# Mutating a minibinder against ApaG

The target is the bacterial protein ApaG.

Target sequence: MTGRAPRPERPRWAFSLQPEPVPAQGGDMSTTTTEGIRITVKPAYWPERSAPESGHYAFMYTVEIANVGNLPAQLRSRHWVITDAHGRIEEVRGEGVVGKQPRLEPGERFEYTSWAMLRTAFGSMRGSYALVRPNGLQFDAQIGEFALTLPNALH

Starting binder sequence: SEEELFAEFRRRLAAARTRDEFRRRVARIVDEQLRRLRAGGASPYEAAHIIQRRFQMFESELEEIAAKLKDPAPFSDIFFRVWGEARRRSR

Folding the sequences together gives this model.
């Protein structure tokens, strides 16, 4: 049956309106594989939503969740750990991602873009997704730490 | 509790049928939360951060609601328009 072919499951907000400009680079990409689930995150600084004079720094991050293993999995929930330049830690937990709990057959992937705010010009994010196998086994797919930085960070 | 608060906001936002009605309801919720946080002693900066984090926390549920509008739009687009307008007023 043809229903297992990857389909674009992009969040609608990524296409809805773009008065541009294009977000600038805002950190290094991260890739981590856990139990056959590969998580890739690409951050970008979002100057149009930032207010540095008021201490608000906005970042976008695009996540690809790919099933590179042999077994299906369904995403249940997310957990983000956000650390600013002063070491302040905030956590975000919630059901699903962008209104969805994608079910990934082997070879399928899901991509979405979301956002985070920092009180400082740089910081980091890490976390996990909770997934479940058809037999009810739950596991956490790790999101490797990635930096959130302005495009012209000092050397 | 935050769960009770967001349950009420979800109910209020689910009642909207159009993008414009939904946007106005988001704006009213943002204004209400700002007033409450400011009255509780938060600075404008602190209040802004708290509000943004709250909407980030429930983004998934709010995207689901926004997808059901007669003229759907991503919740994030609607929120950032509301937020951009609020930020400009505070200058």

All structures and binding effects described here come from computation, not from measurement.

## Step 1: H49D/R81W

H49D/R81W is predicted to weaken binding relative to the starting design. On binder helix 3, H49 hydrogen-bonds to target E90 and rests against target R119, while R81 on helix 4 only grazes target L17. The variant cannot be placed reliably, so its contacts are unknown. An aspartate beside E90 could suffer charge repulsion, but the two mutations cannot be separated.

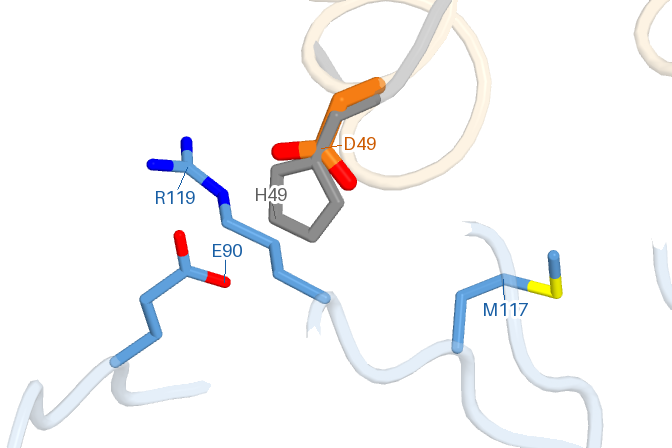
H49D overlaid on the earlier pose, with the old side chain gray, the new one orange, and target E90, M117 and R119 blue. Each close-up shows one of several predicted models, with close polar atoms joined by dashes; only those that persist from model to model count as bonds in the text.

## Step 2: R53W/S60L

R53W/S60L ranks worse than the start. Both positions lie on binder helix 3. R53 forms a salt bridge with target E90 and a hydrogen bond to the backbone of target M117, and S60 hydrogen-bonds to the target backbone at E95 and G99. No dependable complex emerges, plausibly because bulky hydrophobic side chains cannot reproduce these polar interactions.

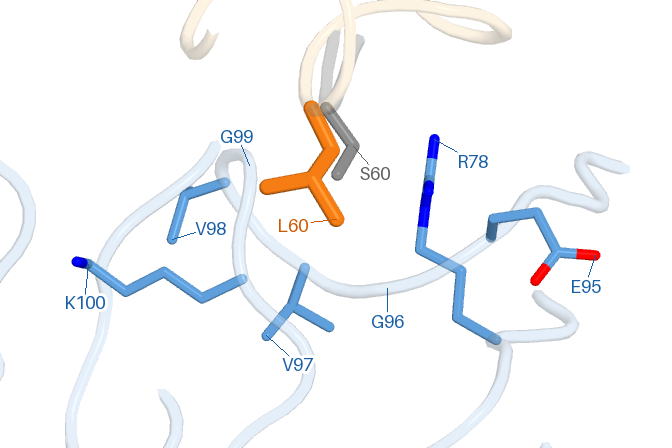
S60L overlaid on the earlier pose, beside target R78 and E95 through K100.

## Step 3: E59D

With E59D alone, computed binding goes down. Binder E59, on helix 3, hydrogen-bonds to target S114. Aspartate keeps the charge but is one methylene shorter, so reach may matter here. The variant's placement is too uncertain to confirm that the bond breaks.

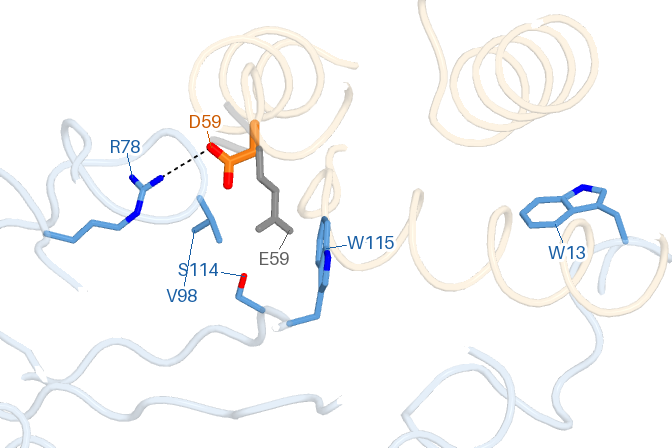
E59D with target residues including S114 and W115.

## Step 4: Y45G/S60N

The Y45G/S60N variant is predicted to bind more weakly than the start. Binder Y45, on helix 3, leans against target S54 and H56, and glycine removes its ring. Asparagine keeps position 60 polar but may be too large to sit against the target backbone as serine does. Without a trustworthy model of the complex, either mutation could be responsible.

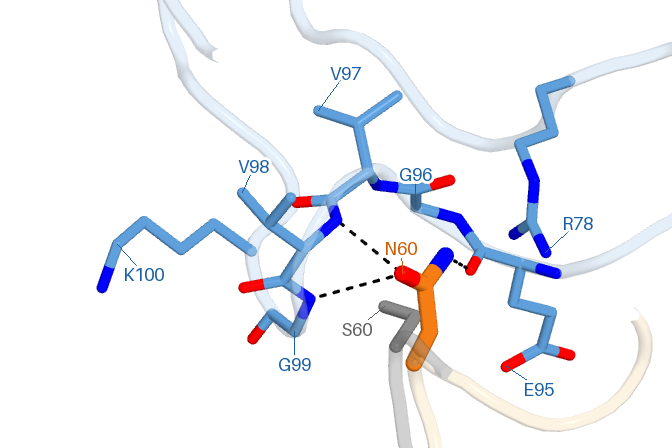
S60N beside target R78 and E95 through K100.

## Step 5: P74E/F80V

P74E/F80V is expected to reduce affinity. P74, in a binder loop, touches target W13, while F80 on helix 4 sits among target W46, R49 and W115. Valine would probably fill that largely aromatic site poorly, and losing proline may loosen the loop. The variant has no reliable pose against which to check either idea.

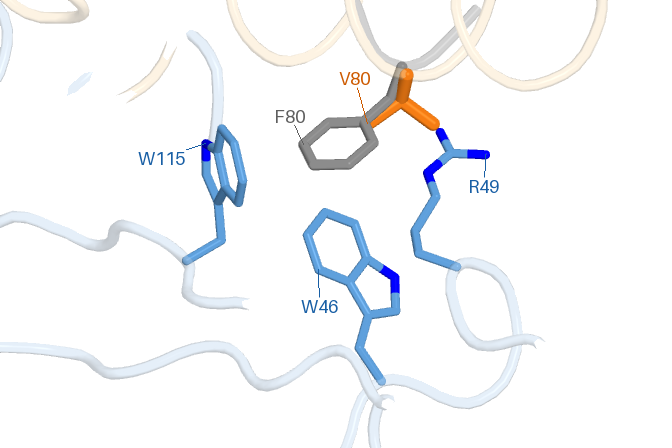
F80V overlaid on the earlier pose, among target W46, R49 and W115.

## Step 6: S60W/D77I

Computed binding drops with S60W/D77I. Tryptophan puts the largest side chain where binder S60 nestles against the target backbone, and isoleucine replaces a helix 4 aspartate that touches target W13. The new contacts are unresolved. All three larger replacements for S60 rank worse, suggesting limited room, though each comes with a second mutation.

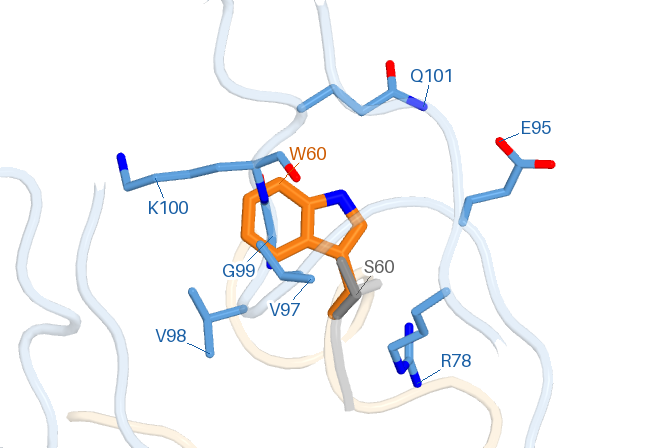
S60W overlaid on the earlier pose, near target R78, E95 and V97 through Q101.

## Step 7: R53F/F79S

R53F/F79S ranks below the start. Phenylalanine cannot make binder R53's salt bridge to target E90, and serine removes the helix 4 ring that lies against target W115. Either loss could be costly, although the modelling yields no convincing arrangement for this variant.

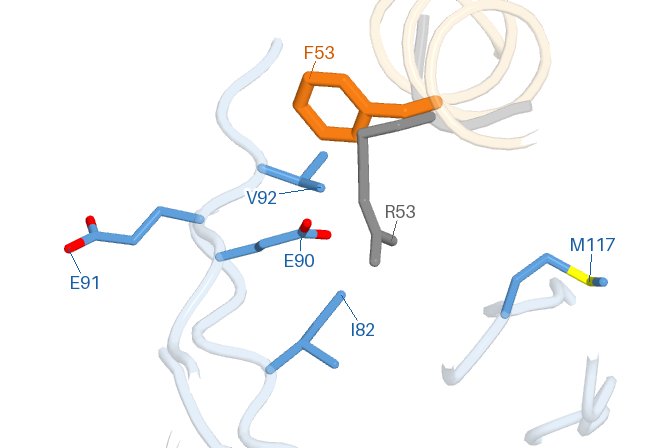
R53F overlaid on the earlier pose, near target I82, E90, V92 and M117.

## Step 8: A48E/F80Y

A48E/F80Y is predicted to weaken binding, so the start remains the running best. Binder A48, on helix 3, only brushes target H56, and glutamate adds bulk and charge there. Tyrosine adds a hydroxyl to the ring lodged among target W46, R49 and W115, where a polar group may fit badly. The new geometry is uncertain.

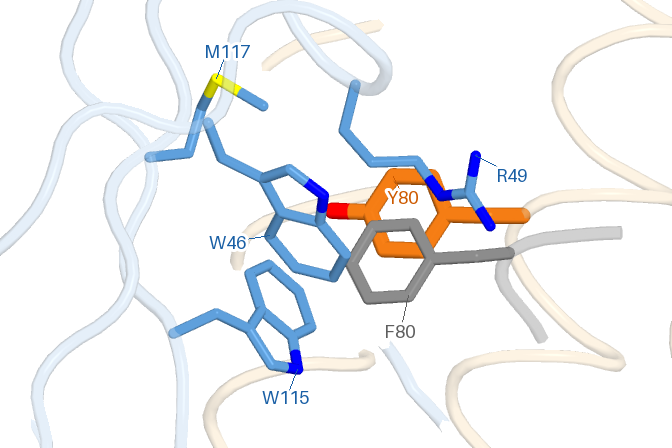
F80Y among target W46, R49, W115 and M117.

## Step 9: Y45G/R81E

The Y45G/R81E variant is predicted to bind far more tightly and becomes the running best. Binder G45 keeps only faint contact with target S54 and H56, and E81 has no persistent partner where R81 grazed target L17. Elsewhere, binder Q56 gains contact with target A116.

These contacts hardly explain so large a gain. Y45G also appears in step 4 with the opposite outcome, which casts suspicion on S60N there but does not establish which mutation helps here.

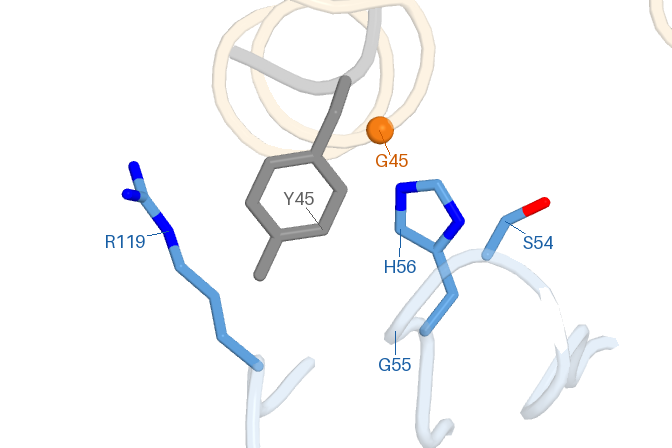
Y45G near target S54, G55, H56 and R119.

## Step 10: Q52A

Adding Q52A is expected to enhance affinity greatly, and it is carried forward. On binder helix 3, Q52 presses against target M117, whereas alanine only skims target W115 and M117. Other binder residues gain interactions: E59 hydrogen-bonds to target W115, D77 forms a salt bridge with target R49, and F80 reaches target M117. Binder E64 loses contact with target G99.

Because the mutation comes alone, it earns the credit. A reasonable inference is that glutamine crowds this spot, and a smaller side chain lets helices 3 and 4 settle more favorably onto the target.

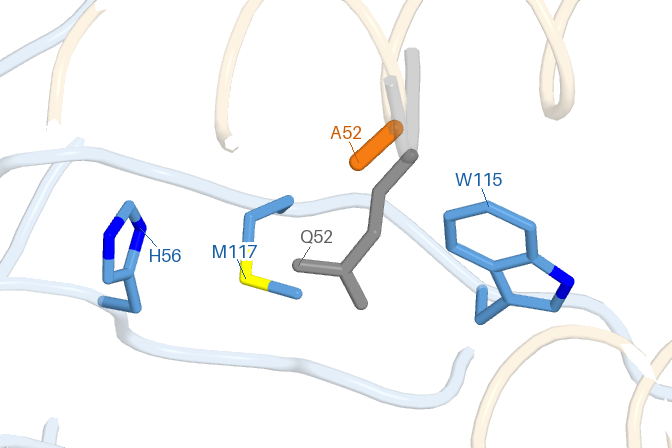
Q52A near target H56, W115 and M117.

## Step 11: A48L/F58M

Computed binding goes up with A48L/F58M, and both helix 3 mutations join the running best. Binder L48, like the alanine before it, makes only glancing contact with target H56, and neither residue at position 58 steadily touches the target. Binder Q56 gains contact with target V92, and binder R87 shifts from target H56 to A51, while binder E59 loses its hydrogen bond to target W115. A subtle repositioning of the helices is possible, but the mutated residues' own contacts do not explain the gain.

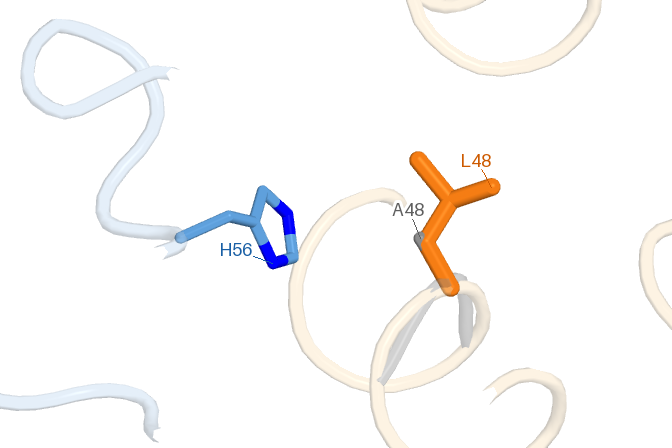
A48L beside target H56.

## Step 12: L5A/H49D

L5A/H49D ranks far worse than the running best. Binder H49 hydrogen-bonds to target E90 and lies against target L118 and R119. D49 keeps R119 but loses the other two, instead touching target H56 and bonding to it through the binder backbone. Binder S60 also loses its hydrogen bond to the backbone of target V97, although binder E59 regains its bond to target W115.

As in step 1, repulsion between aspartate and target E90 is plausible. However, L5 on helix 1 has no steady target contact, and shortening it could separately destabilize the binder's fold.

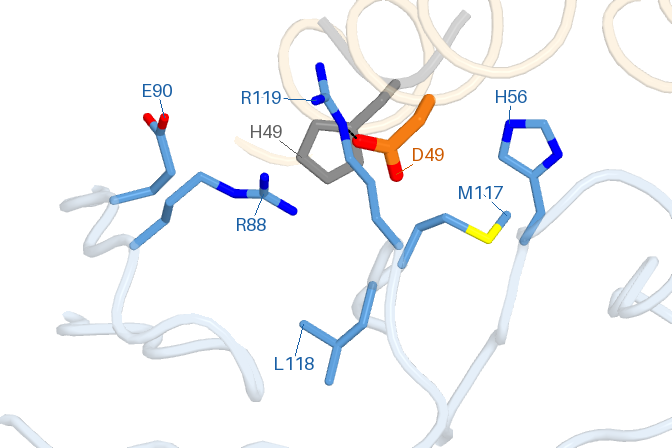
H49D with target residues including H56, E90, L118 and R119.

## Step 13: A52Y/F80Y

A52Y/F80Y is predicted to weaken binding sharply. Binder Y52 makes more contact than alanine, covering target W115, A116 and M117 and hydrogen-bonding to the M117 backbone. Yet binder Q56 loses both its hydrogen bond and its packing with target W115. Binder Y80 keeps target R49 and bonds to the backbone of target E48, but gives up W46, W115 and M117.

New hydrogen bonds need not repay what they displace. Crowding at position 52 would agree with step 10, though both mutations may contribute.

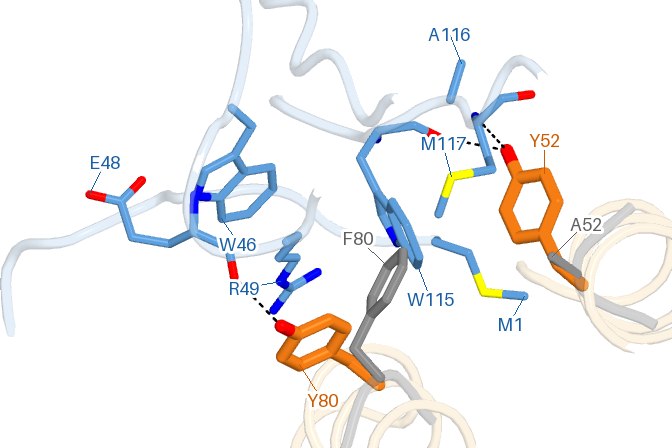
A52Y and F80Y with target residues including W46, E48, R49, W115 and M117.

## Step 14: G45E/F80Y

The G45E/F80Y variant is predicted to bind more weakly than the running best. Binder E45 makes fuller contact with target S54 and H56 than glycine does, and its backbone hydrogen-bonds to H56. Binder Y80 again retains target R49 while losing W46, W115 and M117. Every variant carrying F80Y ranks worse, suggesting that the hydroxyl keeps the ring out of its hydrophobic site, although the mutation is never tested alone.

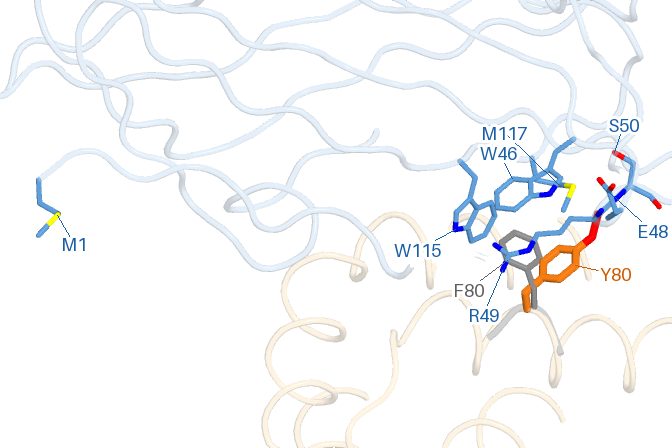
F80Y with target residues including W46, R49, W115 and M117.

## Step 15: H49Y/E59N

H49Y/E59N is expected to reduce affinity and is not kept. Binder Y49 lies along target M117, L118 and R119 but lacks histidine's hydrogen bond to target E90. Binder N59 loses the bond to target S114, consistent with the need for reach suggested by step 3. Two further hydrogen bonds disappear, from binder R53 to target M117 and from binder Q56 to target R78. New contacts with target H56 and G99 apparently do not compensate.

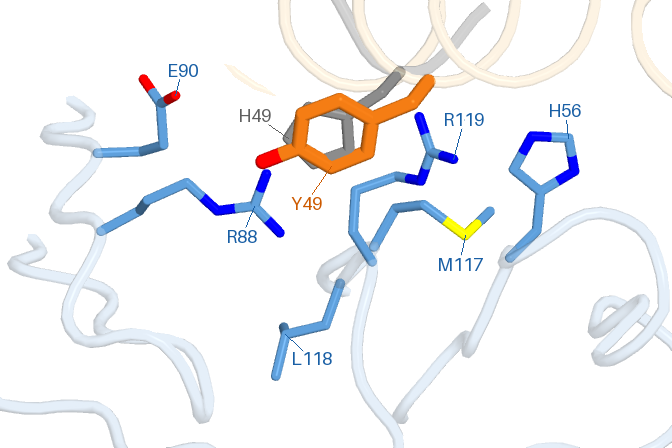
H49Y with target residues including E90, M117, L118 and R119.

## The design carrying Y45G/A48L/Q52A/F58M/R81E

The best design overall is the one from step 11. It ranks far better than the start, and its interface is predicted with confidence.

Final binder sequence: SEEELFAEFRRRLAAARTRDEFRRRVARIVDEQLRRLRAGGASPGEALHIIARRFQMMESELEEIAAKLKDPAPFSDIFFEVWGEARRRSR

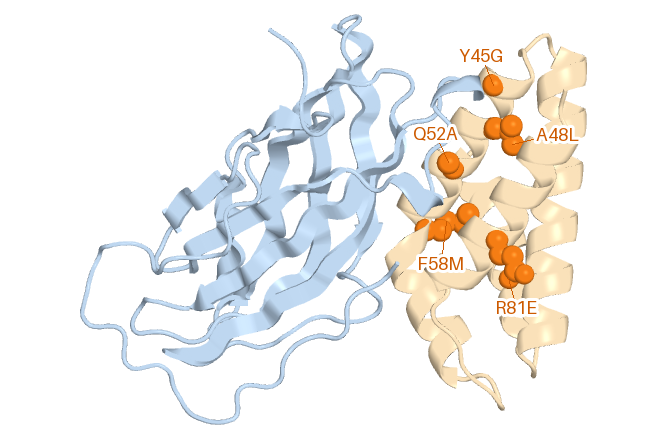
The final complex, with the target pale blue, the binder pale orange, and side chains that differ from the start as orange spheres.

## What ApaG wants from a binder

The predictions favor a polar face on binder helix 3. H49 and R53 suit the acidic target E90, offering a hydrogen bond and a positive charge. Q56 fits against target V92, W115 and A116 and bonds to the W115 backbone, while the binder backbone at 56 and 57 engages target R78. A full-length glutamate at 59 reaches target S114, a small serine at 60 bonds to the target backbone at E95, V97 and G99, and E63 rests on target V98.

On helix 4, the predictions favor aromatic packing. Binder F79 meets target W115, F80 sits among target W46, R49, W115 and M117, and W83 covers target H56 and M117. Nearby, binder R87 touches target A51.

The clearest single preference is for a small side chain, alanine, at binder position 52. G45 with E81, and L48 with M58, are supported only as pairs. The predictions disfavor a shorter side chain at 59 and, on evidence from paired mutations, aspartate or tyrosine at 49, tyrosine at 52, aromatics at 53, larger residues at 60, serine at 79, and valine or tyrosine at 80.